# Mutating a nanobody against a *Cenarchaeum symbiosum* protein

The target was the pyridoxamine 5'-phosphate oxidase N-terminal domain-containing protein from *Cenarchaeum symbiosum*.

Target sequence: MEEPKPFPKQDRDEFLKKQKLLRLATTCPDGTPHVVPVWYEYANGKINIGTNTGTQKARNVKSCPRAGFCVDEGVDAPGVTAVAGSGSANVILDSNVVRNIENSILSRYPMTNTSTGEILDLTDCIIEITPDKYYSW

Starting nanobody, numbered sequentially: EVQLQESGGGLVQAGGSLRLSCAASGRITSDMPIGWFRQAPGKEREFVAEIYLDGDSTYYADSVKGRFTISRDNAKNTVYLQMNSLKPEDTAVYYCAALTFAPGYNIYWGQGTQVTVSS

All structures and binding outcomes were computed, and none was tested experimentally.

## Round 1

Swapping D to Y at position 54, Y to E at 59 and P to F at 103 was predicted to weaken binding relative to the starting nanobody, the initial template. D54 had formed a salt bridge with target R59, Y59 had hydrogen-bonded to target T53 and G54, and P103 had rested against target L21 and P37–W39. The variant could not be placed reliably, leaving the cause unresolved.

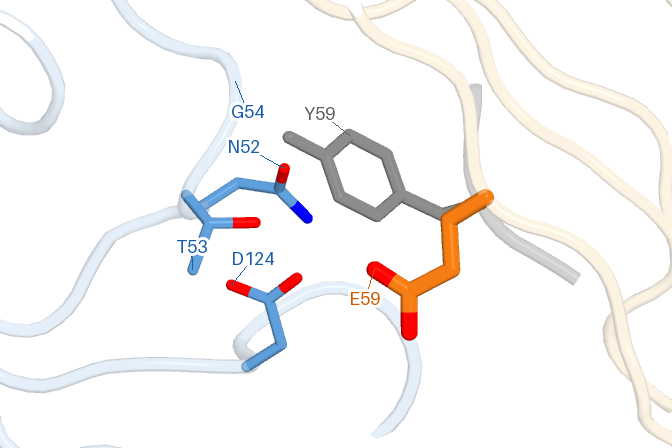
Y to E at position 59 (old side chain gray, new orange), with target N52, T53, G54 and D124 (blue). Dashes in these pictures mark polar contacts in a single prediction; some don't hold up in repeat predictions, and the text doesn't count them.

## Round 2

Mutating D to T at position 31, G to R at 104 and Y to W at 105 disfavored predicted binding. D31 had paired with target K57, G104 had grazed target W39, and Y105 had lain against target W39 and I119. No dependable complex emerged, so lost charge and crowding were only possible explanations.

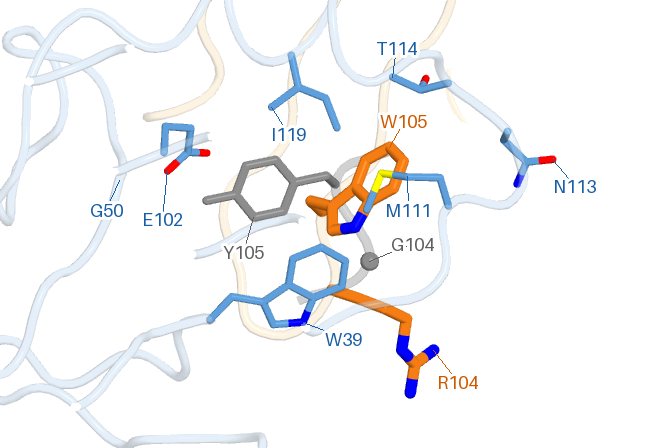
Y to W at position 105 and G to R at 104, overlaid on the template's pose, with target W39, T114 and I119.

## Round 3

With P to I at position 103, Y to W at 105 and I to S at 107, predicted binding was impaired. All three original residues had provided CDR3 packing, I107 against target T114 and E118. The variant's placement was uncertain, and no single mutation could be blamed.

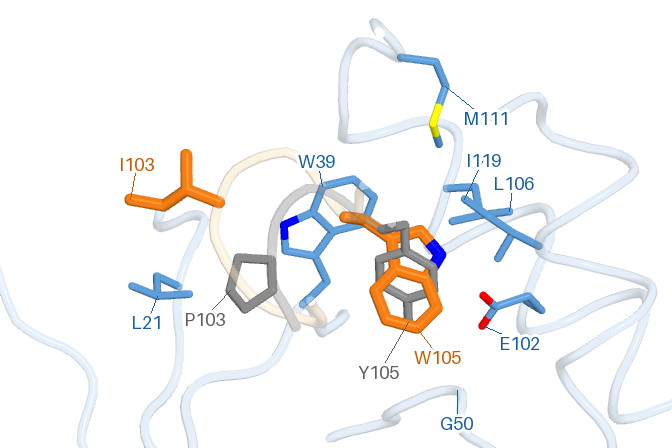
Y to W at position 105 and P to I at 103, with target L21, W39 and I119.

## Round 4

The variant with Y to H at position 52, P to D at 103 and Y to F at 105 was predicted to bind worse. Y52 had hydrogen-bonded to target N52, and Y105 to the target's G50 backbone. Losing a hydroxyl or bringing charge to a largely nonpolar patch may have hurt, although no trustworthy structure supported this.

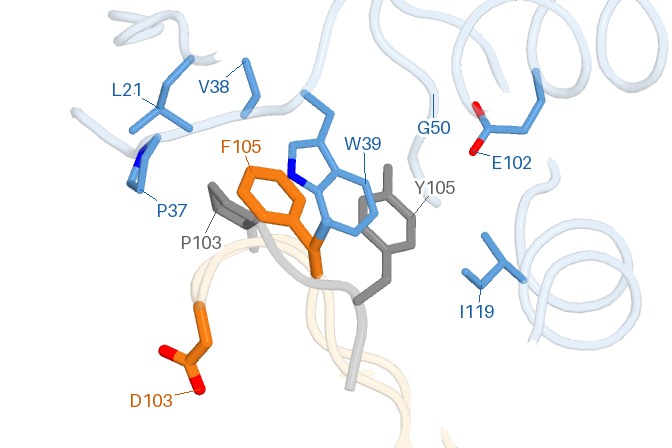
Y to F at position 105 and P to D at 103, with target L21, P37 and W39.

## Round 5

For Y to R at position 105, the modelled interface bound worse. No convincing binding geometry remained. This lone mutation suggested that the site beside target W39 and I119 suited an aromatic ring better than a flexible, charged chain.

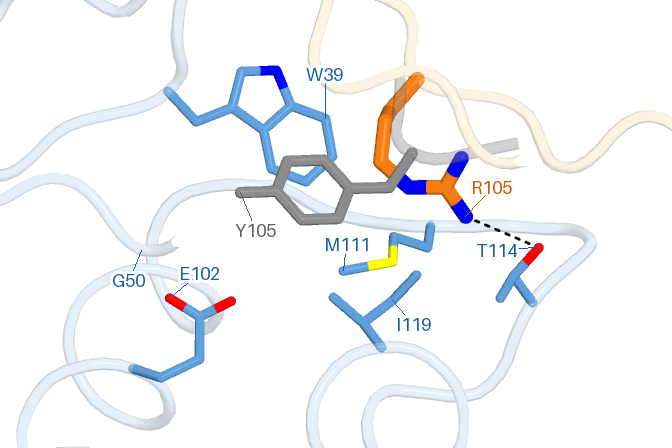
Y to R at position 105, with target W39, G50 and I119.

## Round 6

Swapping N to A at position 106 was expected to leave a weaker binder. N106 had made no persistent target contact and the variant could not be positioned reliably, so contacts did not explain the result.

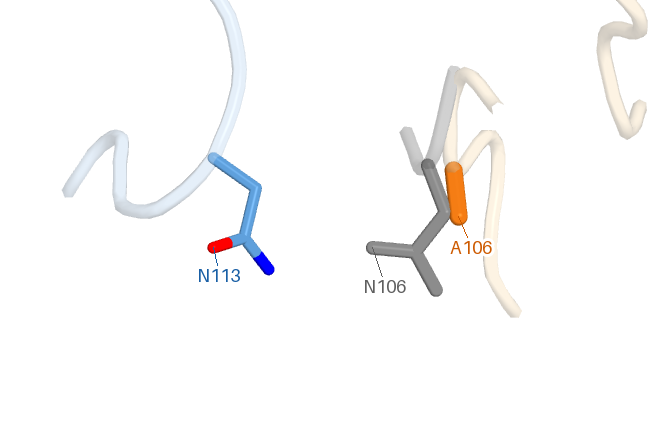
N to A at position 106, overlaid on the template's pose, with target N113.

## Round 7

Mutating Y to F at position 52, F to Y at 101 and N to T at 106 favored predicted binding, and this variant became the template. F52 gave up the hydrogen bond to target N52 but kept its packing against target N52, G54 and T55. Y101 exchanged target T123 for T55 and gained a backbone hydrogen bond to target K57, while T106 only brushed target N113.

Elsewhere, hydrogen bonds appeared from the F47 backbone to target D121 and from Y105 to target E102, while binder D31 and D54 lost their salt bridges. The gains may have outweighed the losses, but no mutation could be credited alone.

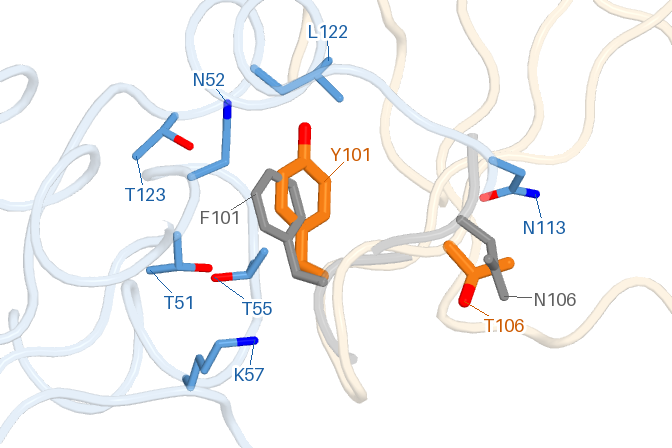
F to Y at position 101 and N to T at 106, with target T55, K57, N113 and L122.

## Round 8

With F to H at position 52, A to Q at 102 and Y to W at 105, predicted binding was severely impaired. A102 had skimmed target P37, and Y105 had combined packing with hydrogen bonding. Larger side chains may have crowded CDR3, though no reliable complex was available to show it.

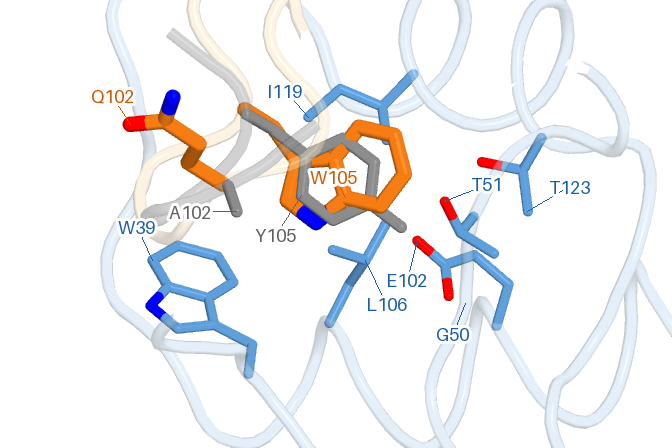
Y to W at position 105 and A to Q at 102, with target W39, E102 and I119.

## Round 9

The variant with F to V at position 52 and Y to V at 105 was predicted to bind worse. V52 reached target G54 but no longer N52 or T55. V105 still met target W39 and I119 but lost the hydrogen bonds to target G50 and E102. Valine apparently replaced only part of what the rings had supplied.

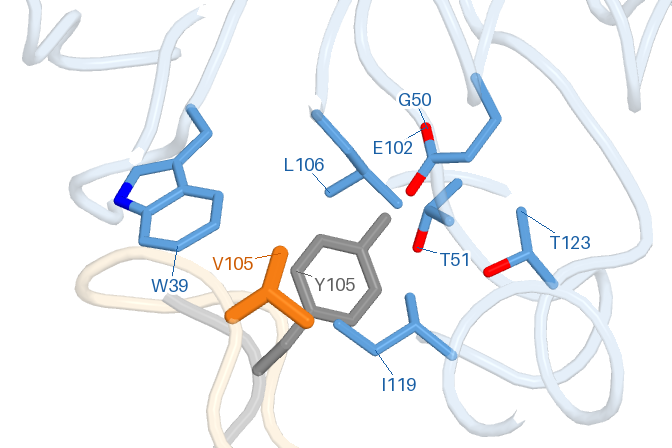
Y to V at position 105, with target W39, G50, E102 and I119.

## Round 10

For D to S at position 56 and A to S at 102, the modelled interface bound worse. Binder position 56 had no lasting contact before or after. Unlike alanine, S102 hydrogen-bonded to target K57 and the target's P37 backbone, but binder F47, Y59 and Y101 lost bonds to target D121, G54 and K57, respectively. The new bonds seemingly came at the expense of existing ones.

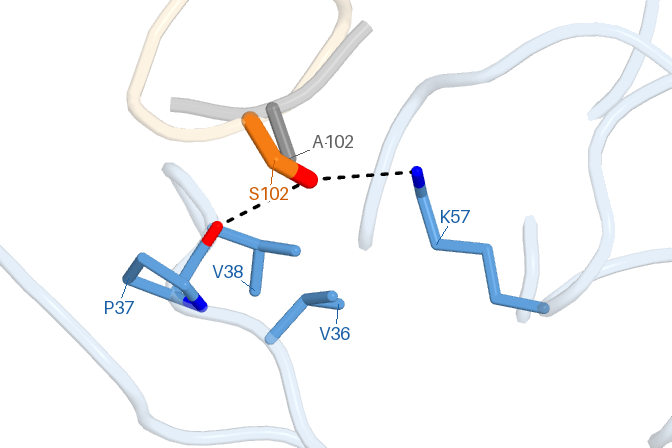
A to S at position 102, with target P37 and K57.

## Round 11

Swapping E to I at position 50, F to H at 52 and Y to L at 105 was predicted to leave a far weaker binder. I50 lost glutamate's hydrogen bond to target N52, although H52 supplied one and retained the ring packing. L105 lay against target I119 and L122 but lost target W39, G50 and E102. The losses at binder positions 50 and 105 offered a plausible explanation.

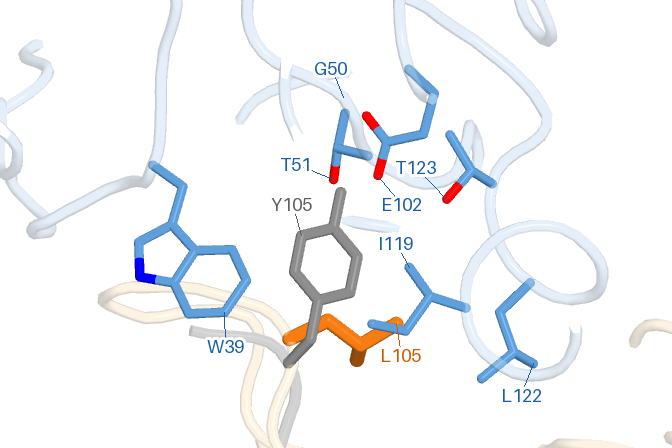
Y to L at position 105, with target W39, I119 and L122.

## Round 12

Mutating L to I at position 99 in CDR3 favored predicted binding and was carried into the template. Both isomers packed against target L122. However, P103 gained a backbone-to-backbone hydrogen bond with target W39, while Y105 gained one from its side chain to the target's T51 backbone, plus packing against target L122. Isoleucine's branching near the backbone may have seated the loop better.

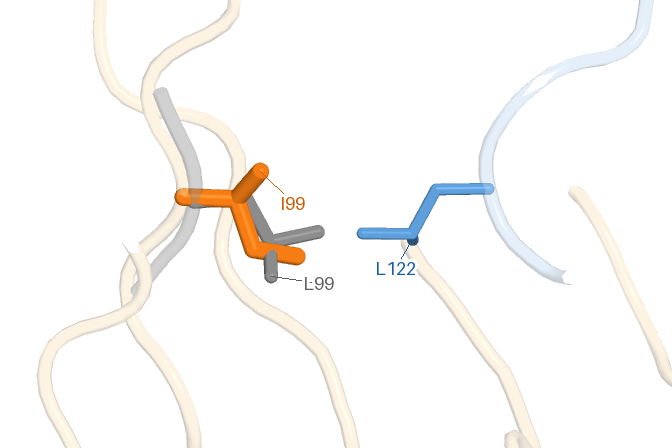
L to I at position 99, with target L122.

## Round 13

With F to L at position 52 and Y to G at 101, predicted binding was greatly impaired. Both rings had covered target N52 and T55, and Y101 had also reached target L122 and K57. No credible arrangement was found, perhaps because packing was stripped away and glycine loosened CDR3.

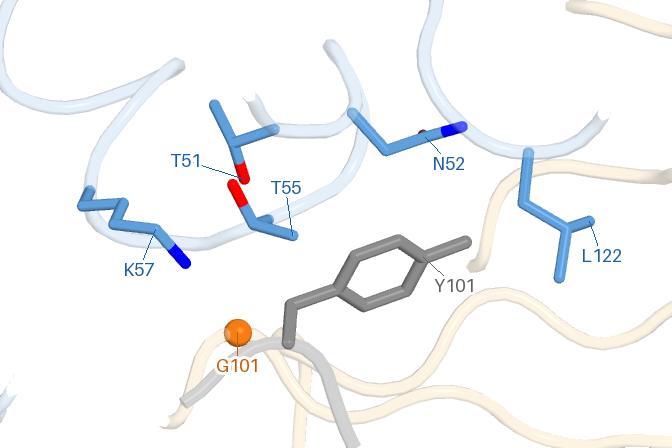
Y to G at position 101, with target N52, T55, K57 and L122.

## Round 14

The variant with G to V at position 104 was predicted to bind worse. Valine pressed against target W39, which glycine had only grazed, but Y101 lost its backbone hydrogen bond to target K57. The loop may have depended on glycine's conformational freedom.

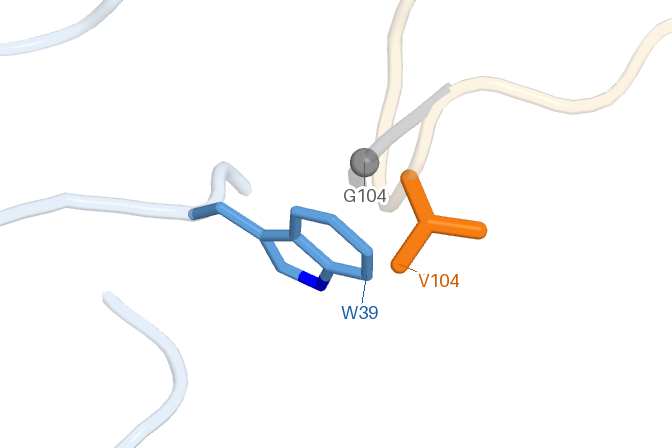
G to V at position 104, with target W39.

## Round 15

For D to E at position 31 and P to S at 33, the modelled interface bound better, and both CDR1 mutations entered the template. D31 had by then lacked stable contacts. E31 formed a salt bridge with target K57, packed and hydrogen-bonded with target H34, and bonded to the target's Q56 and K57 backbone. Glutamate's longer reach plausibly helped. Neither P33 nor S33 steadily engaged the target, but an indirect contribution remained possible.

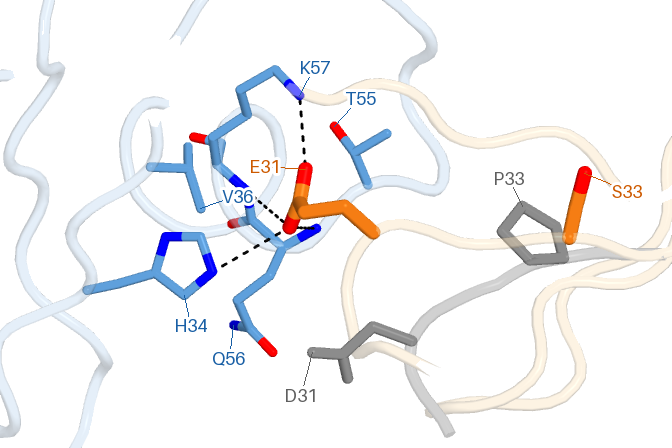
D to E at position 31 and P to S at 33, the old binder overlaid on the new pose, with target H34, Q56 and K57.

## Round 16

Swapping A to G at position 102 was predicted to leave an about equally good binder, and the template was retained. Alanine's packing against target V36 gave way to a faint contact with target P37, and binder E31 lost its salt bridge and some hydrogen bonds. New packing of P103 against target V38 and W39 may have compensated.

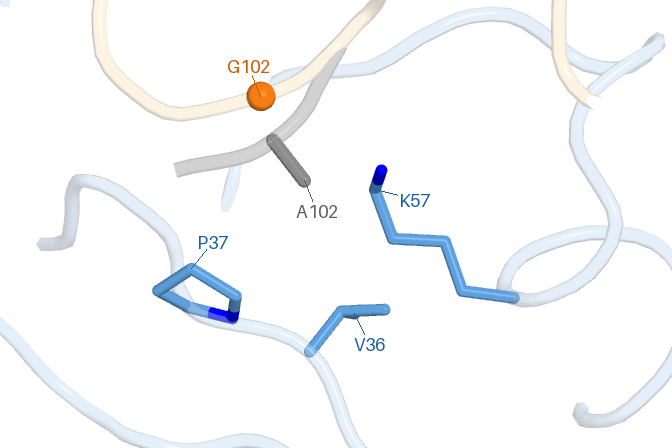
A to G at position 102, with target V36, P37 and K57.

## Round 17

Mutating G to S at position 55 and T to D at 100 disfavored predicted binding. Neither position had held a stable contact, and afterwards only S55 lightly touched target R59. Binder E31 lost its salt bridge, but that loss had been tolerated in round 16, so the contacts gave no clear explanation.

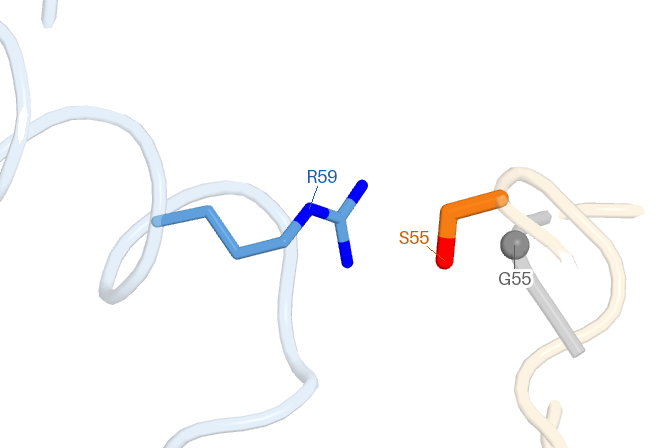
G to S at position 55, with target R59.

## Final design

The round 15 template was the best design, with far better predicted binding than the start. It carried E31, S33, F52, I99, Y101 and T106.

Final sequence: EVQLQESGGGLVQAGGSLRLSCAASGRITSEMSIGWFRQAPGKEREFVAEIFLDGDSTYYADSVKGRFTISRDNAKNTVYLQMNSLKPEDTAVYYCAAITYAPGYTIYWGQGTQVTVSS

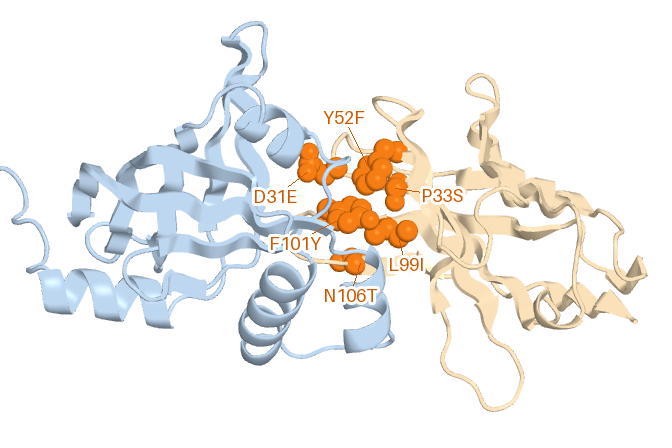
The final complex, with the target pale blue, the binder pale orange and side chains differing from the start as orange spheres.

The predictions favored a nonpolar cover over target I119 and L122, built from binder F37, F47, I99, Y101, Y105 and I107. They favored isoleucine over leucine at binder position 99, phenylalanine or tyrosine at 52 and 101 beside target N52, and P103 and G104 beside target W39. Around this core, binder E31, D54 and R45 paired with target K57, R59 and E118, while binder E50 and Y59 supplied hydrogen bonds.

The predictions disfavored every variant that replaced binder Y105 or P103, or put histidine or an aliphatic residue at 52, although among these only arginine at 105 was tested alone. They also argued against valine at 104, alanine at 106, and new contacts that cost the backbone hydrogen bond from binder Y101 to target K57.